The target is the bacteriocin-protection, YdeI or OmpD-associated domain-containing protein, possibly just one domain of it.

Target sequence: MTFPDAPSFTTWLSLHGPSTPSGILLRIAKKSAPFPSITYASAVDAALCHGWIDGQRRAHDAHSFLQRFTPRRPRSLWSRRNVDRVAALVAEGRMQPAGQAEVDAARADGRWERAYAGPGAMETPRDFEDALRAHGRGEAWRAWESLGRSKRYPFLWRIETVKREETRRRKIEEYVQLLAEGKTLR

Starting minibinder: MKSLFFTFHETIDEEDREYLVLVIYDDDDIDEDELIIKVWDDDDLSEERMAPLSDKTLDKIIKEAKKRI

This is the structural model for those sequences.
């Protein structure tokens, strides 16, 4: 489906969203495209207001891609990005009853508090950075600085998902040593 | 519901591609049609920069995700 702007998608969500449980593939123009379309960011905002969520992104043609949008399932997870956007959307007066119902459900069952950080939002934790900088003559820190974010994320995710402090310390020590040796995670 | 991250590698027309993959799934009801799959092929990991994938590549990633779930 194609929409020229956010208001047209919002109108569609109001009229047809409740009767479209399988969702849609939304065609979005790339920045190089010779025509305007709804942006990904504005489509996500409209979806949030109506209790919908983005999914897979698919190739389409030279000027556009397809973005899946579906209604949220019961117990669907919330990203940190989407949690932060809701506060802004409420302040703008844009949140609709269906979207608010999904927010209320997530707050009631703890999903709101457990919102996950996407890979672009994850930062190097202080204890890992300190260990990287303290090791040797800076070999581990320099290796870390040279890694792109996509190569850093496997380390960060493994550190942040560890529950026990003892295990966290051992993983940090292991990863500092791997990085000092010029290695990455398998 | 849970989340899973992994890297995925493929070679197409002698060109190597590496993807960072995020999978979100319901561990009480595993259904491949209900998987949320987000993929990046560069260092800009914002959701605006998610890689658009061919159906063939996405199918391979879904198969790999199901092995890891």
């Amino acid at each position: 489906m194609t929409f020229p702007d956010a208001p047209s998608f919002t109108t569609w969500l109001s009229l047809h969203g409740p009767s479209t449980p399988s969702g849609i593939l939304l065609r979005i123009a790339k920045k190089s495209a010779p025509f305007p379309s709804i942006t990904y960011a504005s489509a996500v905002d409209a979806a949030l207001c109506h209790g919908w969520i983005d999914g897979q992104r698919r190739a389409h043609d030279a000027h556009s891609f397809l973005q899946r949008f579906t209604p949220r399932r019961p117990r669907s997870l919330w990203s940190r990005r989407n949690v932060d956007r809701v506060a802004a959307l409420v302040a703008e007066g844009r949140m609709q009853p269906a979207g608010q119902a999904e927010v209320d459900a997530a707050r009631a069952d703890g999903r709101w508090e457990r919102a996950y950080a996407g890979p672009g939002a994850m930062e190097t934790p202080r204890d890992f950075e300190d260990a990287l900088r303290a090791h040797g003559r800076g070999e581990a820190w320099r290796a870390w600085e040279s890694l792109g974010r996509s190569k850093r994320y496997p380390f960060l995710w493994r550190i942040e998902t560890v529950k026990r402090e003892e295990t966290r310390r051992r993983k940090i020590e292991e990863y500092v040593q791997l990085l000092a040796e010029g290695k990455t995670l398998r | 519901m849970k989340s899973l991250f992994f890297t995925f590698h493929e070679t197409i027309d002698e060109e190597d591609r590496e993807y960072l993959v995020l999978v979100i799934y319901d561990d009480d009801d595993i259904d491949e049609d209900e998987l949320i799959i987000k993929v990046w092929d560069d260092d800009d990991l914002s959701e605006e920069r998610m890689a658009p994938l061919s159906d063939k590549t996405l199918d391979k990633i879904i198969k790999e995700a199901k092995k890891r779930i």

All structures and binding outcomes here are computed predictions, with no affinity measurements behind them.

## Variant 1

Predicted binding after D28W + W40N is sharply reduced. The binder's Trp40 packs against target Pro119, while its Asp28 only grazes target Arg75. The variant has no reliable pose. Losing an aromatic ring against proline is a plausible cost, but neither change is tested alone.

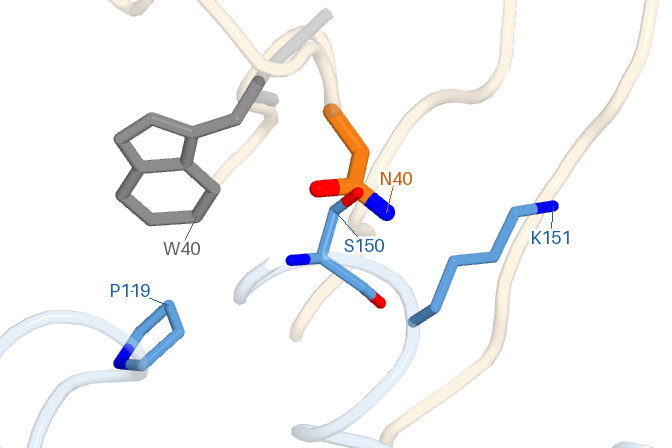
W40N (old side chain gray, new orange), laid onto the earlier pose, with target Pro119, Ser150 and Lys151 in blue. Here and below, any dashes link polar atoms that lie close in one sampled model; only those that persist from model to model count as bonds in the text.

## Variant 2

Swapping in P52D + L53V is expected to weaken binding. Binder Asp52 gains a salt bridge to target Lys30 but loses proline's packing on Ala59. Binder Val53 keeps a backbone hydrogen bond with target Ala59 and drops the one with Arg57. The new charge pair apparently fails to compensate.

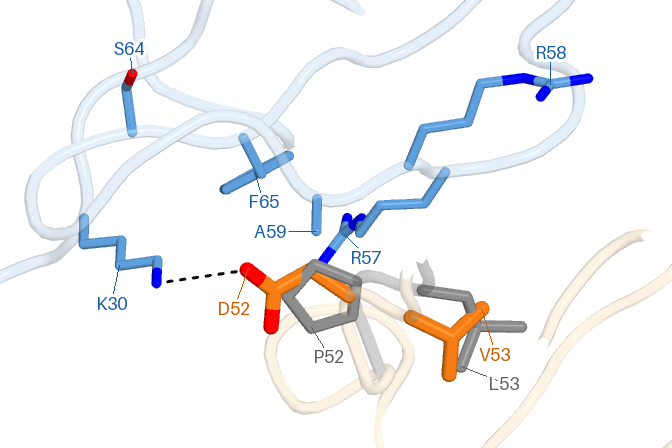
P52D + L53V among target Lys30, Arg57, Ala59 and Phe65.

## Variant 3

For binding, M1E + I36V is predicted to be harmful. The incumbent's Met1 rests on target Arg75, Ser76 and Leu77, and its Ile36 brushes Ile53 and Asp54. The variant's placement is uncertain, though a carboxylate may substitute poorly for methionine's nonpolar packing.

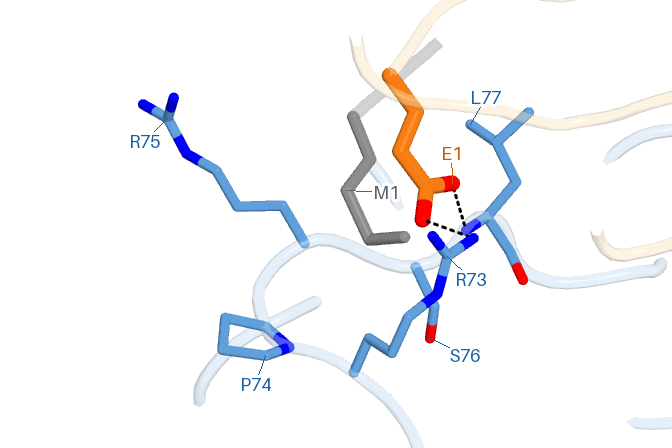
M1E beside target Arg75, Ser76 and Leu77.

## Variant 4

With W40V + D43E, modelled association is disfavored relative to the incumbent. Binder Trp40 covers target Pro119, and binder Asp43 hydrogen-bonds to the Arg149 backbone and Ser150. No dependable pose emerges. Valine offers less surface and glutamate may overreach those partners, so either could be responsible.

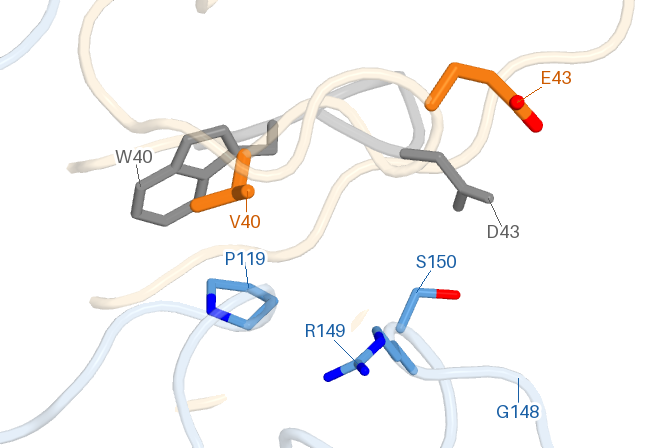
W40V + D43E near target Pro119, Arg149 and Ser150.

## Variant 5

Predicted binding after L45F + P52Q is reduced. The incumbent's Leu45 fits against target Pro119, Arg149 and Ser150, and its Pro52 against Arg57, Ala59 and Phe65. The variant cannot be placed with confidence. Extra bulk at 45 or lost loop rigidity at 52 could explain the decline.

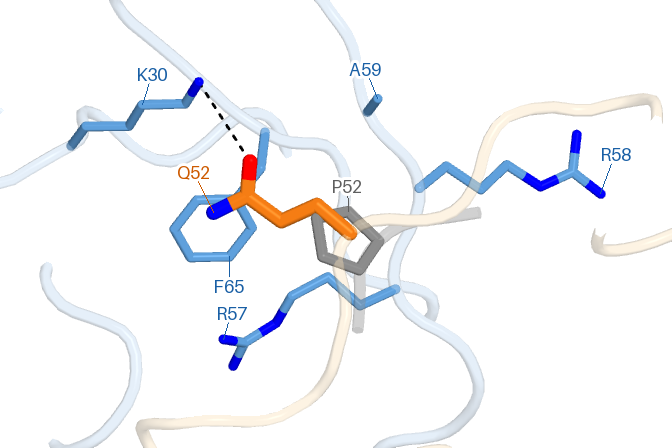
P52Q near target Arg57, Ala59 and Phe65.

## Variant 6

Swapping in E34M + I37T is expected to give a weaker binder. Methionine cannot make binder Glu34's salt bridge to target Arg73. Binder Ile37 has little target contact, but threonine there might unsettle the binder's third strand. Without a trustworthy pose, both explanations remain guesses.

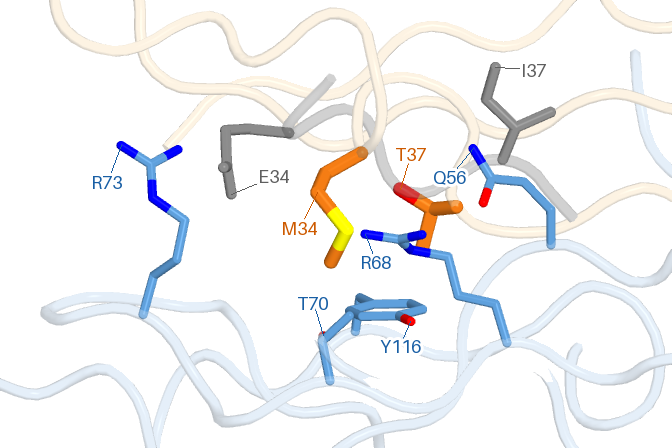
E34M + I37T laid onto the earlier pose, near target Gln56, Arg68 and Arg73.

## Variant 7

The combination M1R + L35I + L45V + E47K is predicted to harm binding. Binder Arg1 retains only target Arg75, and binder Lys47 abandons glutamate's contacts with Tyr40, Arg57 and Arg81. The binder's Ile35 and Val45 keep their predecessors' partners. Adding positive charge near target arginines seems the likeliest problem.

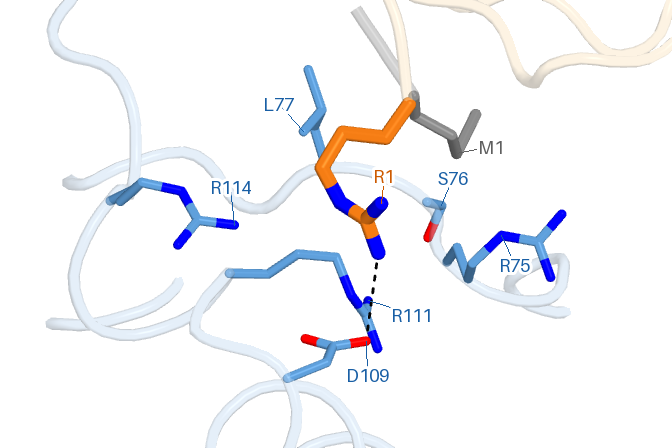
M1R near target Arg75, Ser76 and Leu77.

## Variant 8

With L22F + D33E, modelled association is favored over the incumbent. Leu22, on the binder's second strand, hardly reaches target Tyr116, whereas phenylalanine packs on Tyr116, Gly118 and Pro119. Binder Glu33 makes no lasting contact, so the larger ring covering this loop probably supplies the gain. Both changes carry forward.

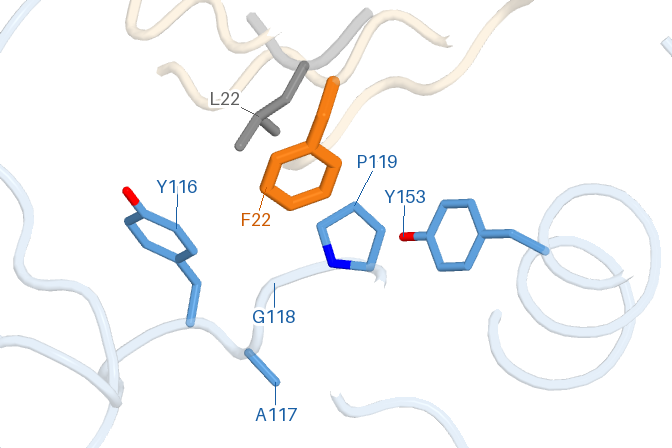
L22F against target Tyr116, Gly118 and Pro119.

## Variant 9

Predicted binding after F5M + H9T is improved. On the binder's first strand, Met5 keeps phenylalanine's packing on target Tyr153, Pro154 and Trp157 and adds Pro119 and Met122, perhaps because a flexible chain fits this surface better. Binder Thr9 gives up histidine's hydrogen bond to target Arg186, while binder Ile37 gains a backbone bond to Gln56. Both changes stay.

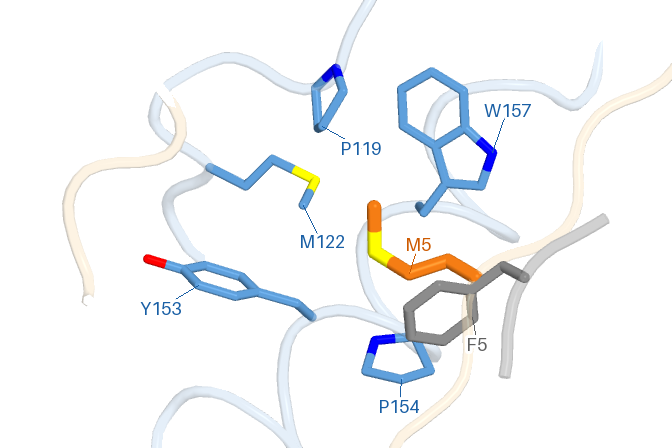
F5M among target Pro119, Met122, Tyr153, Pro154 and Trp157.

## Variant 10

Swapping in M5E + L20T + E34W + P52Y is expected to weaken binding greatly. The incumbent's Met5 and Leu20 both pack on target Tyr153 and Pro154, its Glu34 pairs with Arg73, and its Pro52 sits on Phe65. No credible pose survives. Polar side chains probably suit the hydrophobic patch poorly, but the changes cannot be separated.

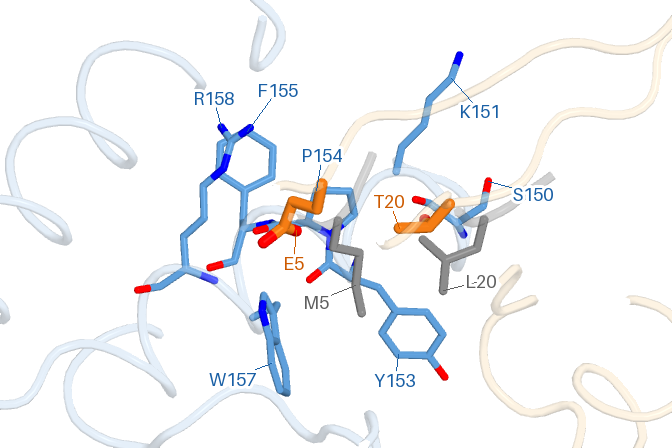
M5E + L20T laid onto the earlier pose, near target Tyr153, Pro154 and Trp157.

## Variant 11

For binding, L20Y + R68E is predicted to be beneficial. On the binder's helix, Arg68 sits close to the like-charged target Arg158, whereas Glu68 forms a salt bridge with Arg186. Binder Tyr20 keeps target Ser150 but loses Tyr153 and Pro154, as binder Phe22 picks up Tyr153. Replacing repulsion with attraction is the more plausible benefit. Both changes are kept.

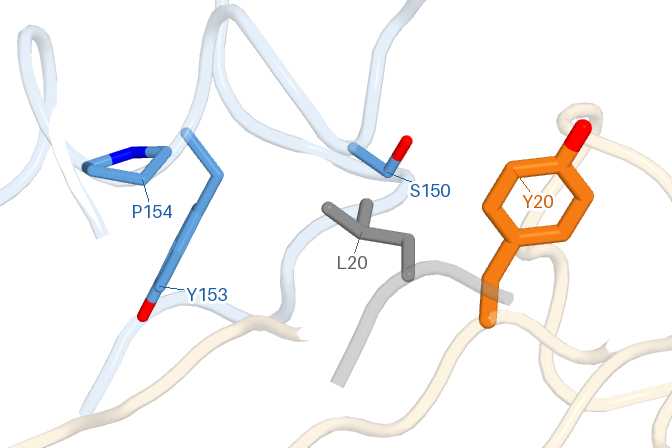
L20Y beside target Ser150, Tyr153 and Pro154.

## Variant 12

With E47I + E48D, modelled association is strongly disfavored. The incumbent's Glu47 packs on target Arg81, while its Glu48 forms a salt bridge with Arg81 and a backbone hydrogen bond to Arg57. Neither replacement holds a stable contact, and the pose moves. This loop seems to need glutamate's reach as well as its charge.

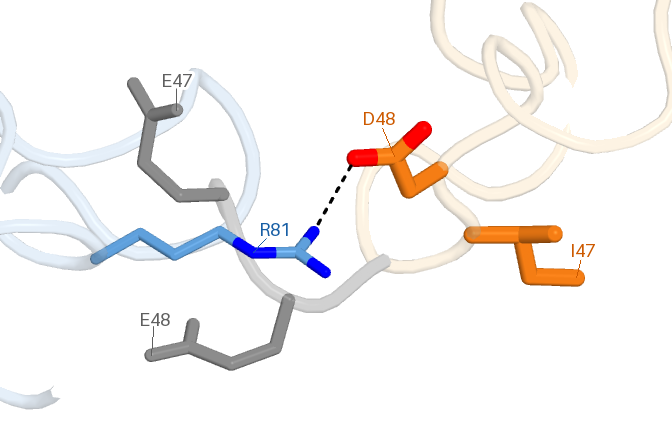
E47I + E48D near target Arg81, with the old binder laid onto the new pose.

## Variant 13

Predicted binding after M1E + I37L is much reduced. Binder Met1, now against target Arg114 and Trp157, gives way to a glutamate that contacts Pro74 and Ser76. Binder Leu37 still bonds through its backbone to target Gln56. The binder shifts, losing its Ser3 hydrogen bond to Trp157 and its Met5 packing on Pro119. As in variant 3, a charged first residue is suspect.

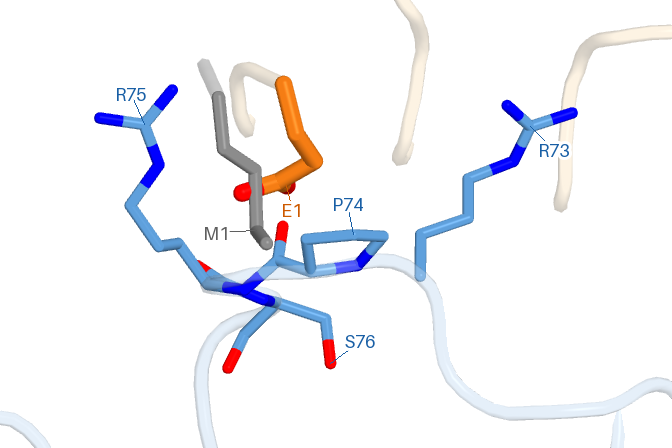
M1E near target Pro74 and Ser76, with the old binder laid onto the new pose.

## Variant 14

Swapping in D27E + I36R + K38F + L53V is expected to strengthen binding. Binder Ile36 packs on target Leu77, whereas Arg36 lies against Ile53 and hydrogen-bonds to the Asp54 backbone, which may account for the gain. The binder's Glu27 makes no persistent contact, Phe38 only skims target Tyr116, and Val53 again loses the Arg57 bond. Binder Asp31 now packs on target Arg73, while binder Glu34 leaves it. All four changes carry forward.

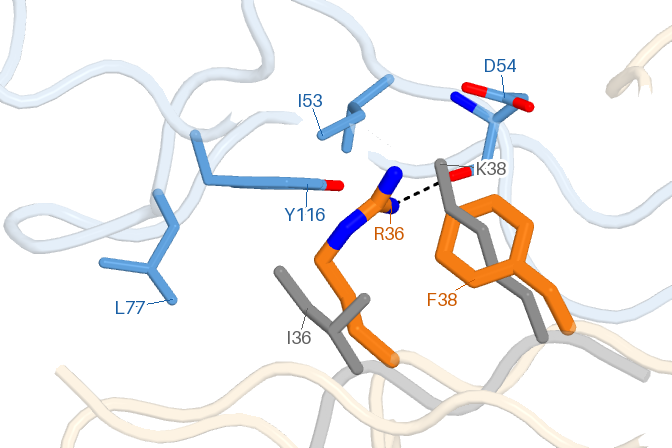
I36R + K38F near target Ile53, Asp54, Leu77 and Tyr116.

## Variant 15

The set E14G + E34T + S46D + E68R is predicted to harm binding. The binder loses salt bridges from Glu34 to target Arg68 and from Glu68 to target Arg186. In the shifted pose, binder Thr34 packs on target Leu77 and Tyr116, and binder Glu18 takes over Arg186, apparently without making up the loss. Binder Gly14 and Asp46 have no sustained target contacts.

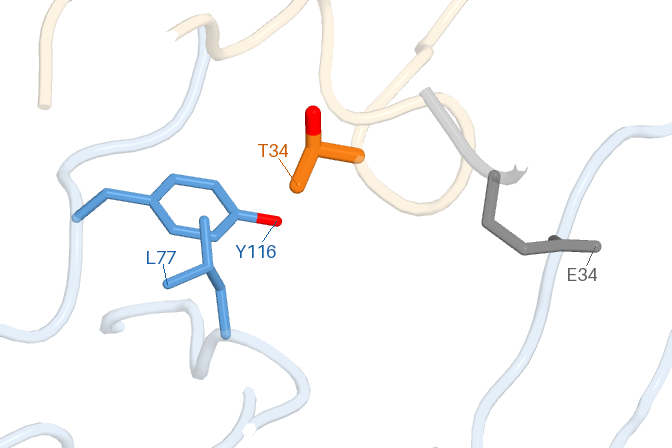
E34T near target Leu77 and Tyr116, with the old binder laid onto the new pose.

## What the target wants

Variant 14 is the best design overall, with a confidently modelled interface and far better predicted binding than the start.

Final sequence: MKSLMFTFTETIDEEDREYYVFVIYDEDDIDEEELRIFVWDDDDLSEERMAPVSDKTLDKIIKEAKKEI

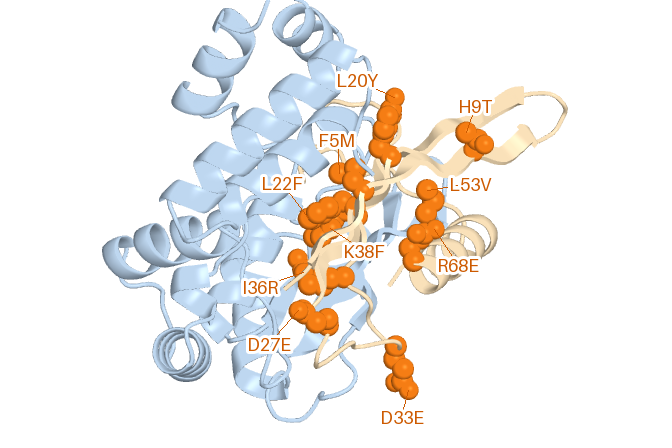
The final complex, with the target pale blue, the binder pale orange and side chains that differ from the start as orange spheres.

The predictions favor nonpolar cover for the target's Tyr116, Pro119, Tyr153 and Trp157, supplied by binder Met1, Met5, Phe22, Ile24 and Trp40. Binder Leu45 and Asp43 hold the neighboring Arg149 and Ser150 through packing and hydrogen bonds.

They also favor acids facing the target's arginines: binder Asp26 at Arg75, Asp29 and Asp31 at Arg73, Glu34 at Arg68, Glu47 and Glu48 at Arg81, Asp55 at Arg58, and Glu68 at Arg186. Along the target strand from Ile53 to Ala59, the binder uses backbone hydrogen bonds, a long donor side chain in Arg36, and compact packing from Pro52.

The modelled losses argue against charge at binder positions 1 and 5, smaller residues at 40, replacing Pro52 or the glutamates at 34, 47 and 48, and positive charge near target arginines. Every variant combines changes, so each single-position preference remains an inference.